Target, a Fic family protein from Eubacteriales: MTSEDVHARMTTLLDEYNAADKHDLHGLAKFHADYETIHPFQDGNGRTGRLILFKECLKNDIIPFVVNDSRKAEYYHALNTAQTKQDYSLLERFFR

Starting minibinder: QPRRRMTRRELREQAIALIDMLERAAAELPFLTDPDEVREYREMLASLEDMAERIMEQMFEALR

Co-folded model of the target and the binder:
Amino acid sequence: MTSEDVHARMTTLLDEYNAADKHDLHGLAKFHADYETIHPFQDGNGRTGRLILFKECLKNDIIPFVVNDSRKAEYYHALNTAQTKQDYSLLERFFR
Amino acid sequence: QPRRRMTRRELREQAIALIDMLERAAAELPFLTDPDEVREYREMLASLEDMAERIMEQMFEALR
Repeated sequence: MTSEDVHARMTTLLDEYNAADKHDLHGLAKFHADYETIHPFQDGNGRTGRLILFKECLKNDIIPFVVNDSRKAEYYHALNTAQTKQDYSLLERFFR
Repeated sequence: QPRRRMTRRELREQAIALIDMLERAAAELPFLTDPDEVREYREMLASLEDMAERIMEQMFEALR
């Protein structure tokens, strides 16, 4: 994916996301999965995307989560399921 | 800048503002091609991420 493609896809994602004033767990999970797909992190760890999700949780009155070592495998499985199958239910479980 | 303990509201506001800045800055990284500019920009992004994580940690401690 070229840098122009990344920027264009990020612009589309943000425009679509910001069209609504408030987001539920599904909307947050989808946004996070799409962000991690489009921005495949030149630093390599997904740190930025998780920080952005933390901020979006705060803005939507949803308790944010952290991905500690004990939950990393579960998190990456949930993220992969969202990205490959558009099934966000596993990722949504982290917002509790 | 502030050295005093921050309220939960102040932490939330600072976290949102800082991470909004980080989000915008990260979106520009793919357009940089000069290796020196990329290195400097990555250092700035890392600094912003460190600051955001410190605020996030403070907020999680306040929730306990």

Every structure and effect on binding described here is computed rather than measured.

## Trial 1: A27Y and M59Y

In the starting binder, A27 has no steady target contact, while M59 rests against target F54 and L58. Do A27Y and M59Y sacrifice predicted binding strength?

Result: No, predicted strength improves greatly, and this variant becomes the parent sequence. On binder helix 1, Y27 hydrogen-bonds to target H7 and T11 and lies against H7, M10 and L14. On helix 2, Y59 keeps the methionine's partners and adds target P64. Both rings plausibly cover more nonpolar surface, though their contributions cannot be separated.

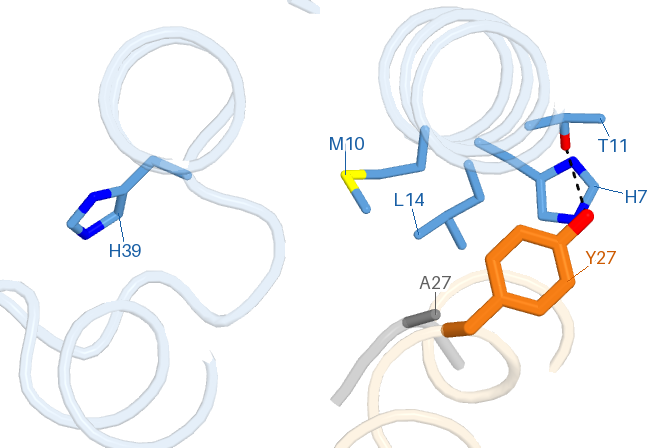
A27Y beside target H7, M10, T11 and L14, with the old side chain gray, the new one orange and target residues blue. The close-ups each come from a single predicted structure, whose polar contacts are dashed; the text follows the consensus of the predictions, so the two can differ.

## Trial 2: E53L and F60L

Binder E53 forms a salt bridge with target R47 and touches L51, while binder F60 meets target F54, P64, F65 and V66. Would you expect E53L and F60L to loosen the binder's hold?

Result: Yes, the modelled hold loosens, so the parent sequence stays. L53 retains only target L51, and L60 only target F54. The lost charge pair may be responsible, but the smaller side chain at 60 could also contribute.

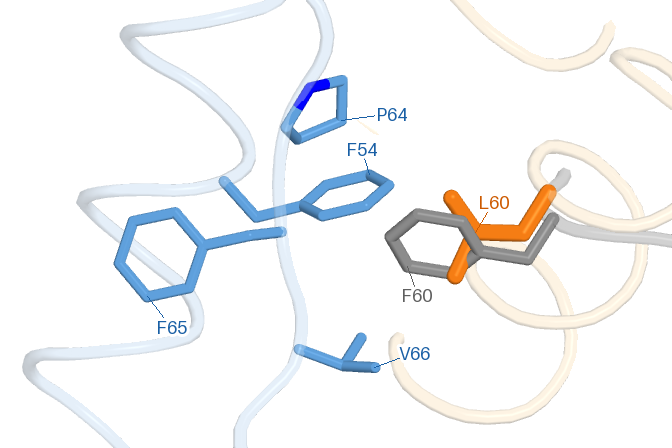
F60L with target F54, P64, F65 and V66.

## Trial 3: L45V and Y59N

On binder helix 2, L45 makes no consistent contact, whereas Y59 lies against target F54, L58 and P64. How would you rate L45V with Y59N: helps, hurts, or neutral?

Result: Hurts predicted binding badly. V45 only grazes target T48, N59 has no steady partner, and binder F60 loses target F65 and V66. A short, polar asparagine probably cannot cover this hydrophobic patch.

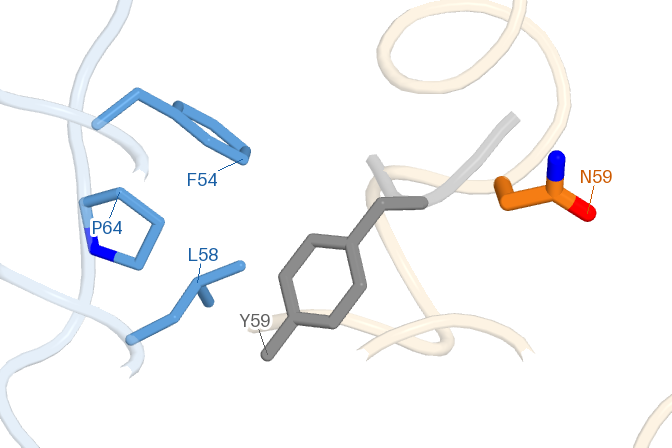
Y59N with target F54, L58 and P64.

## Trial 4: D20S and E53D

Binder D20 pairs with target K55 but sits near the like-charged E56, and binder E53 engages target R47 and L51. Do D20S and E53D sacrifice predicted binding strength?

Result: No, predicted strength is about the same, and the parent sequence is kept. S20 merely brushes target K55, while D53 gives up the glutamate's packing but keeps the salt bridge to target R47. This suggests that the charge at 20 is dispensable and that a shorter acid can serve at 53.

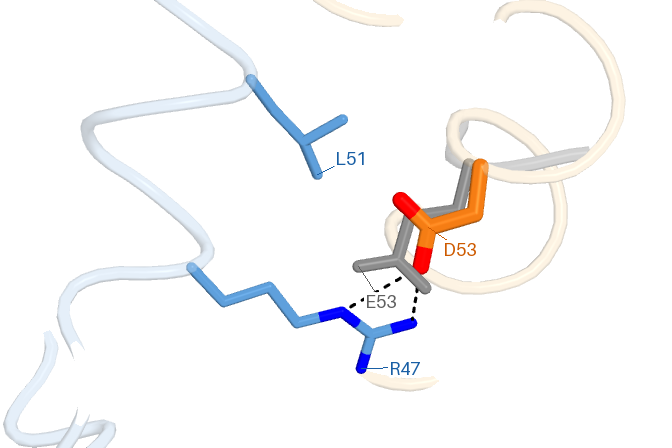
E53D with target R47 and L51.

## Trial 5: L45N and E53A

Binder L45 has no regular partner, and E53 contacts target R47 and L51. Would you expect L45N and E53A to loosen the hold on the target?

Result: Yes, the predicted hold is much looser. N45 reaches target F41, but A53 hardly meets target R47 or L51. Alanine removes the charge that aspartate preserved, a likely cause, although L45N may share the blame.

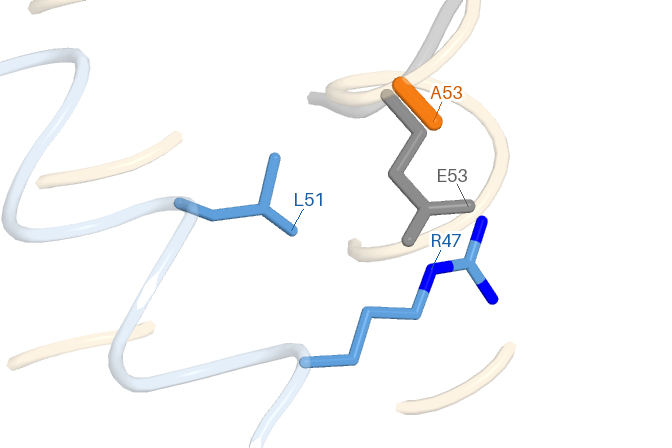
E53A with target R47 and L51.

## Trial 6: R12D and E49D

Binder R12 leans on target L58 and hydrogen-bonds to its backbone. Binder E49, close to the target's acidic D43, forms a salt bridge with R47, hydrogen-bonds to T48 and touches L51. Do R12D and E49D help, hurt, or make no difference?

Result: They hurt predicted binding severely. The binder cannot be placed reliably, so its new contacts are unknown. Aspartate lacks arginine's hydrogen-bond donors at 12 and may be too short at 49, and either could matter.

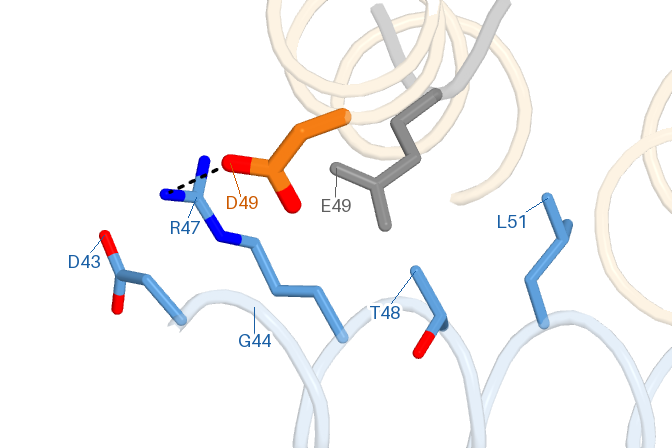
E49D with target D43, R47, T48 and L51.

## Trial 7: I16P and E53F

On binder helix 1, I16 nestles against target K55, L58 and K59, while E53 on helix 2 pairs with target R47. Do I16P and E53F sacrifice predicted binding strength?

Result: Yes, much of the predicted strength is lost. P16 keeps only target K59, and F53 touches target R47 and L51 without a salt bridge. Proline may distort the helix, compounding the lost charge. A new salt bridge from binder R12 to target D61 does not compensate.

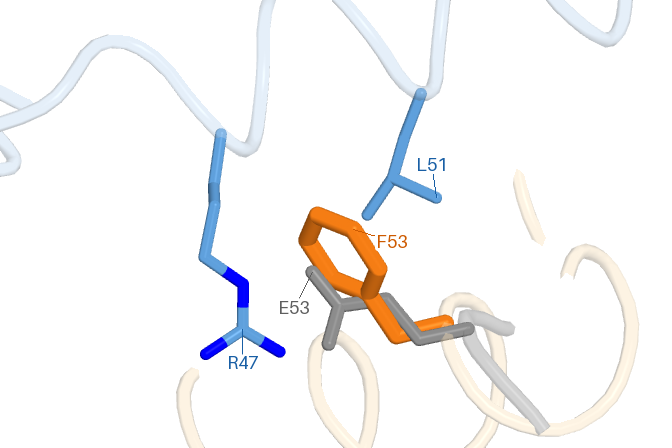
E53F with target R47 and L51.

## Trial 8: R12F and L45R

Binder R12 contacts target L58, hydrogen-bonding to its backbone, while binder L45 has no lasting contact. Would you expect R12F and L45R to loosen the binder's hold?

Result: Yes, the computed hold loosens sharply. F12 still touches target L58 but cannot make the hydrogen bond, and R45 meets target D43. Binder I16 also loses target L58, and binder M56 loses target L51. The missing bond or a shift in seating could explain the drop.

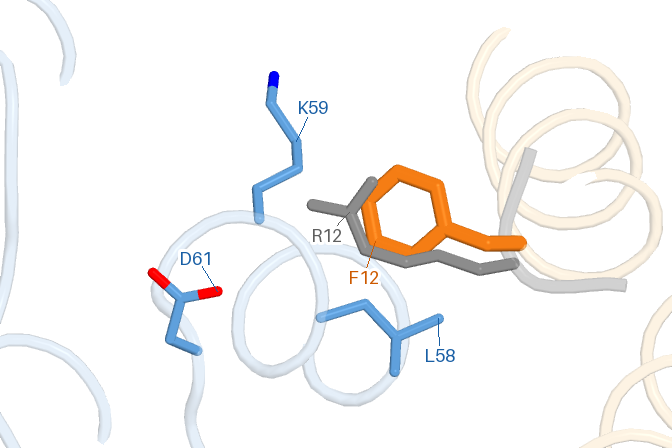
R12F with target L58, K59 and D61.

## Trial 9: I19F and P30F

On binder helix 1, I19 fits among target L51, I52, F54 and K55, while P30 skims target S3 and H7. How would you rate I19F with P30F: helps, hurts, or neutral?

Result: Hurts, with a large predicted loss. F30 gains target V6, M10 and H39, but F19 loses target I52, and binder E53 no longer lies snugly against target R47 and L51. A ring at 19 may be too bulky for this central site, though the pair leaves the cause open.

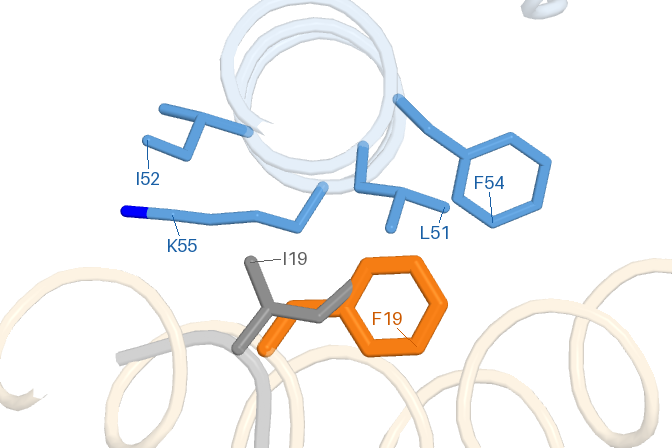
I19F with target L51, I52, F54 and K55.

## Trial 10: E53A and Y59I

Binder E53 pairs with target R47, and binder Y59 covers target F54, L58 and P64. Do E53A and Y59I sacrifice predicted binding strength?

Result: Yes, predicted strength falls steeply, and no dependable binding arrangement emerges. Losing the acid and the broad ring together plausibly weakens helix 2's attachment at separate points, but there are no contacts to confirm it.

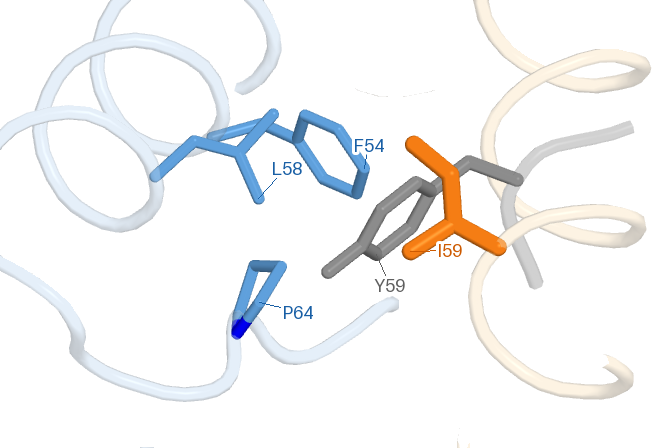
Y59I with target F54, L58 and P64.

## Trial 11: E23H and Y27F

Binder E23 touches target I52 and forms a salt bridge with K55, near E56. Binder Y27 hydrogen-bonds to target H7 and T11 and covers M10 and L14. Would you expect E23H and Y27F to loosen the hold?

Result: Yes, the predicted hold loosens. H23 contacts target L14, Y35, F41 and I52 and hydrogen-bonds to Y35, but the salt bridge is gone. F27 keeps target M10 and L14 without the hydrogen bonds. The new contacts seem not to repay the polar ones lost.

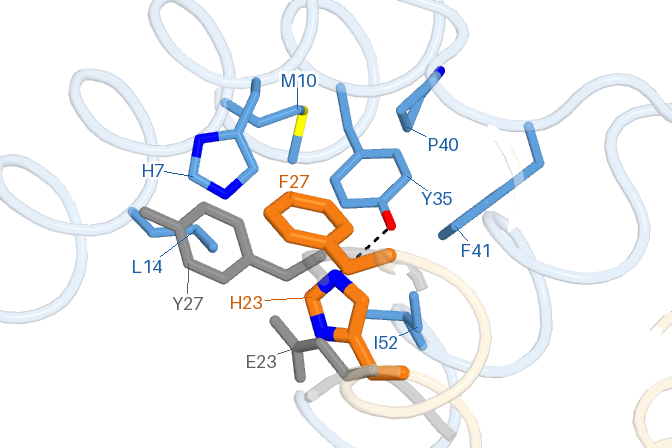
E23H and Y27F with target H7, M10, L14, Y35, F41 and I52.

## Trial 12: I19S and E49L

Binder I19 sits among target L51, I52, F54 and K55, and binder E49 engages target R47, T48 and L51. Are I19S and E49L helpful, harmful, or neutral?

Result: Very harmful to predicted binding, and the binder's position becomes uncertain. Serine is probably too small and polar for the site at 19, while leucine at 49 can supply neither the salt bridge nor the hydrogen bond.

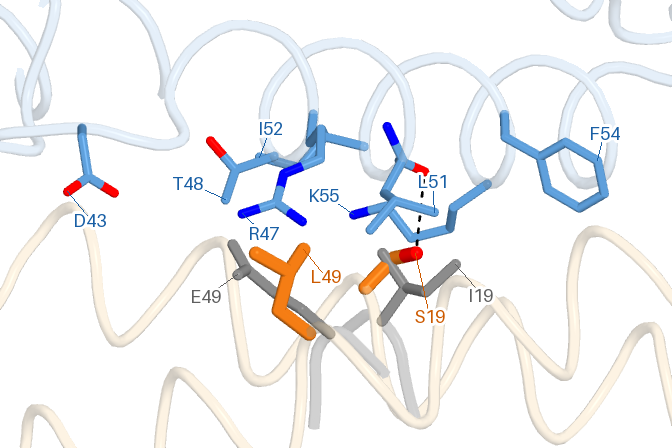
E49L and I19S with target R47, T48, L51, I52, F54 and K55.

## Trial 13: A15E and E53N

Binder A15 is just within reach of target F54, K55 and L58, while binder E53 pairs with target R47. Do A15E and E53N sacrifice predicted binding strength?

Result: Yes, the predicted loss is large, and the modelled complex is too uncertain to show contacts. E15 may push a charge against nonpolar target side chains, and N53 lacks the charge of the similarly sized aspartate tolerated earlier.

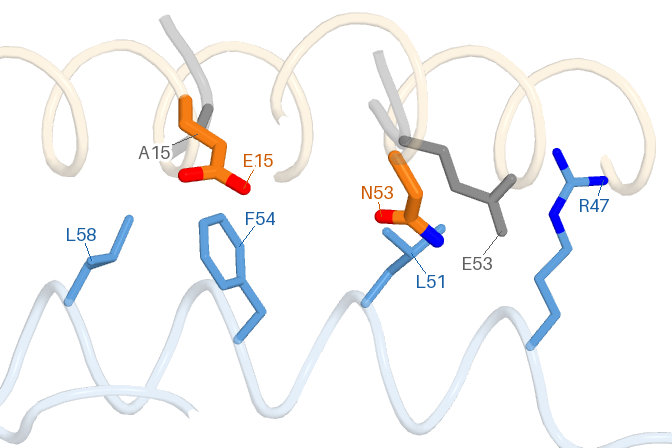
E53N and A15E laid onto the parent sequence's pose, with target R47, L51, F54 and L58.

## Trial 14: P30L and F60L

Binder P30 only grazes target S3 and H7, while binder F60 meets target F54, P64, F65 and V66. Would you expect P30L and F60L to loosen the binder's hold?

Result: No, the predicted hold tightens, and both mutations join Y27 and Y59 in the parent sequence. L30 settles against target V6, M10 and Q42, and its backbone hydrogen-bonds to target H7. L60 retains target F54 and V66. Since F60L also appears in a losing pair, the new nonpolar contacts at 30 are the likelier source of the gain, though neither mutation is tested alone.

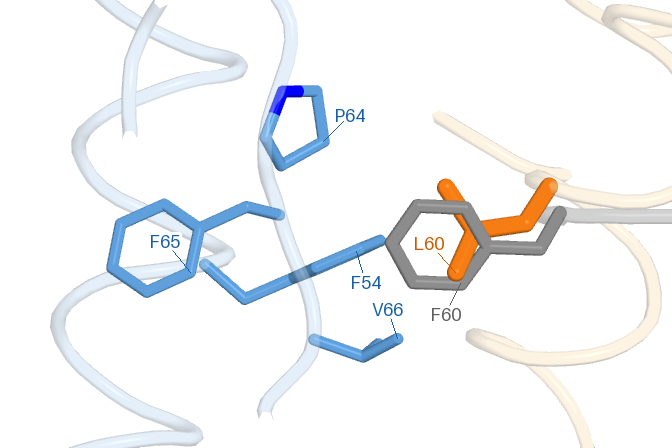
F60L with target F54, P64, F65 and V66.

## Trial 15: L32A and D36R

Neither L32, in the binder's loop, nor D36, on its helix 2, touches the target consistently. How would you rate L32A with D36R: helps, hurts, or neutral?

Result: Roughly neutral for predicted binding, so neither is kept. A32 and R36 also lack steady contacts, which probably explains why even a charge reversal is tolerated.

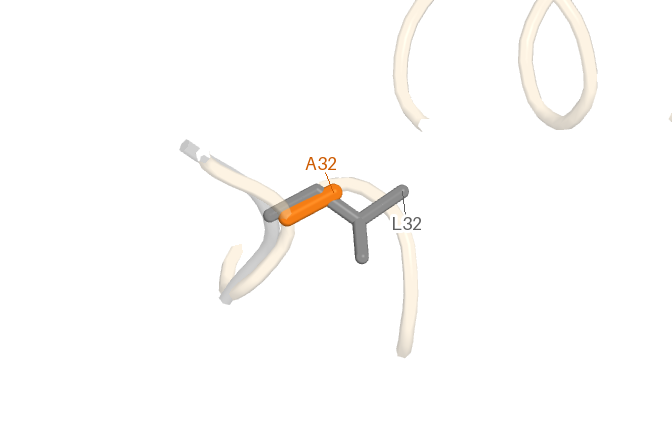
L32A, with no target residue near enough to be drawn.

## Trial 16: Y27F and Y59V

Binder Y27 now rests on target M10 and L14 and hydrogen-bonds to T11, while binder Y59 covers target F54, L58 and P64. Do Y27F and Y59V sacrifice predicted binding strength?

Result: Yes, predicted strength drops. F27 adds target Y35 but loses the hydrogen bond, and V59 no longer reaches target P64. Binder L30 also parts from target M10. The hydroxyl at 27, the ring's reach at 59, or both seem to matter.

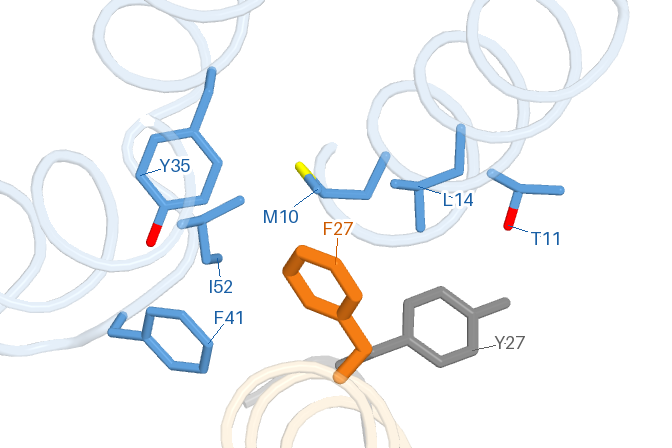
Y27F with target M10, T11, L14 and Y35.

## Trial 17: D20S and Q58A

Binder D20 forms a salt bridge with target K55, while binder Q58 has no regular partner. Would you expect D20S and Q58A to loosen the hold?

Result: No, the modelled hold is essentially unchanged, and the parent sequence stays. S20 scarcely reaches target K55, and A58 finds no steady contact. The bridge again looks expendable, perhaps because binder E23 pairs with the same lysine.

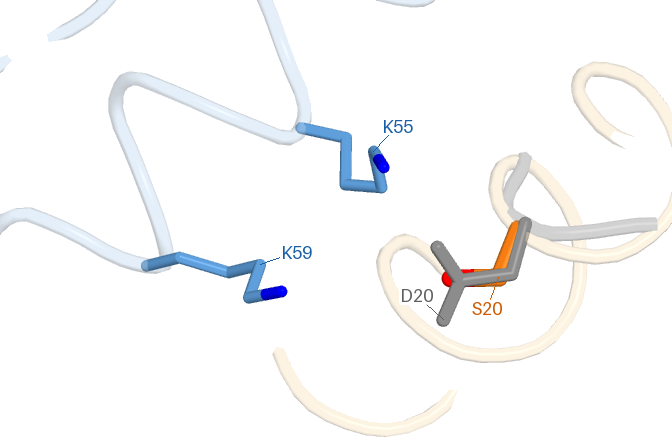
D20S with target K55 and K59.

## Trial 18: F31G and E57H

Binder F31 lies against target H7, and binder E57 makes no lasting contact. Do F31G and E57H help, hurt, or make no difference?

Result: They make little predicted difference, and neither is carried forward. G31 only brushes target H7, and binder H57 has no steady partner. Binder L30 trades its backbone hydrogen bond to target H7 for close packing, which may offset the missing ring.

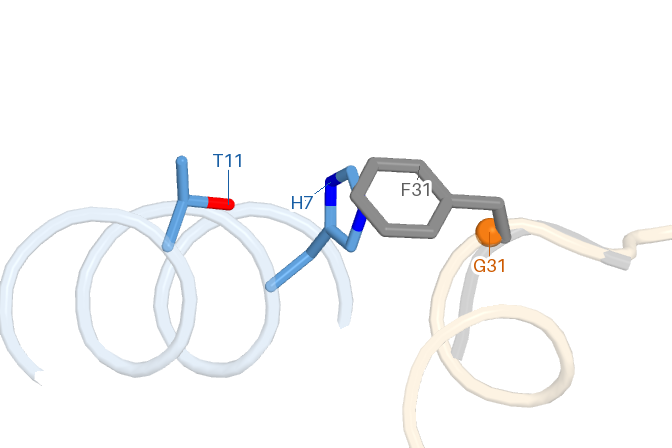
F31G with target H7 and T11.

## Which design comes out best?

The best design carries A27Y, P30L, M59Y and F60L. It is predicted to bind far better than the start, with a confidently modelled interface.

Final sequence: QPRRRMTRRELREQAIALIDMLERAAYELLFLTDPDEVREYREMLASLEDMAERIMEQYLEALR

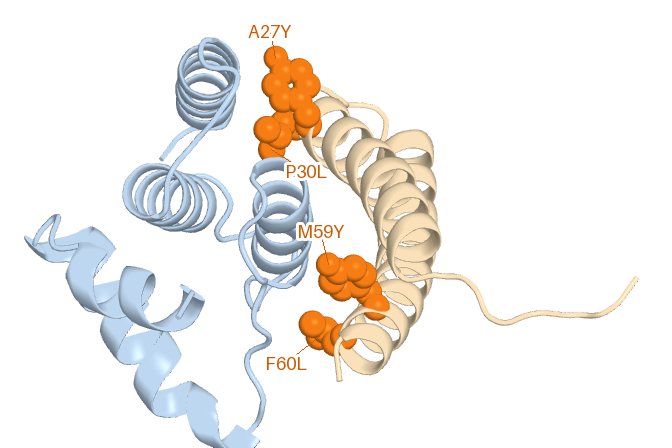
The whole final complex, with the target pale blue, the binder pale orange and side chains that differ from the start as orange spheres.

## What does this target want from a binder?

The predictions favor nonpolar coverage at both ends of the interface. At one end, binder Y27 covers target M10 and L14 and hydrogen-bonds to T11, while binder L30 meets target V6 and M10. At the other, binder Y59 spans target F54, L58 and P64, supported by binder M56 and a leucine or phenylalanine at 60.

Between these, they favor isoleucines at binder 16 and 19 along the target helix running through L51 to K59, and an arginine at 12 reaching the backbone of target L58. Acids suit the target's basic residues: glutamate at binder 49 and glutamate or aspartate at 53 for target R47, and glutamate at binder 23 for target K55. Binder positions 20, 31, 32, 36, 57 and 58 tolerate the mutations tried.

Because the mutations come in pairs, each preference is an inference. On that basis, the predictions argue against removing the charge at binder 53, shortening or neutralizing 49, and replacing R12 or the tyrosines at 27 and 59. They also disfavor glutamate at 15, proline at 16, and either a bulky ring or a small polar side chain at 19.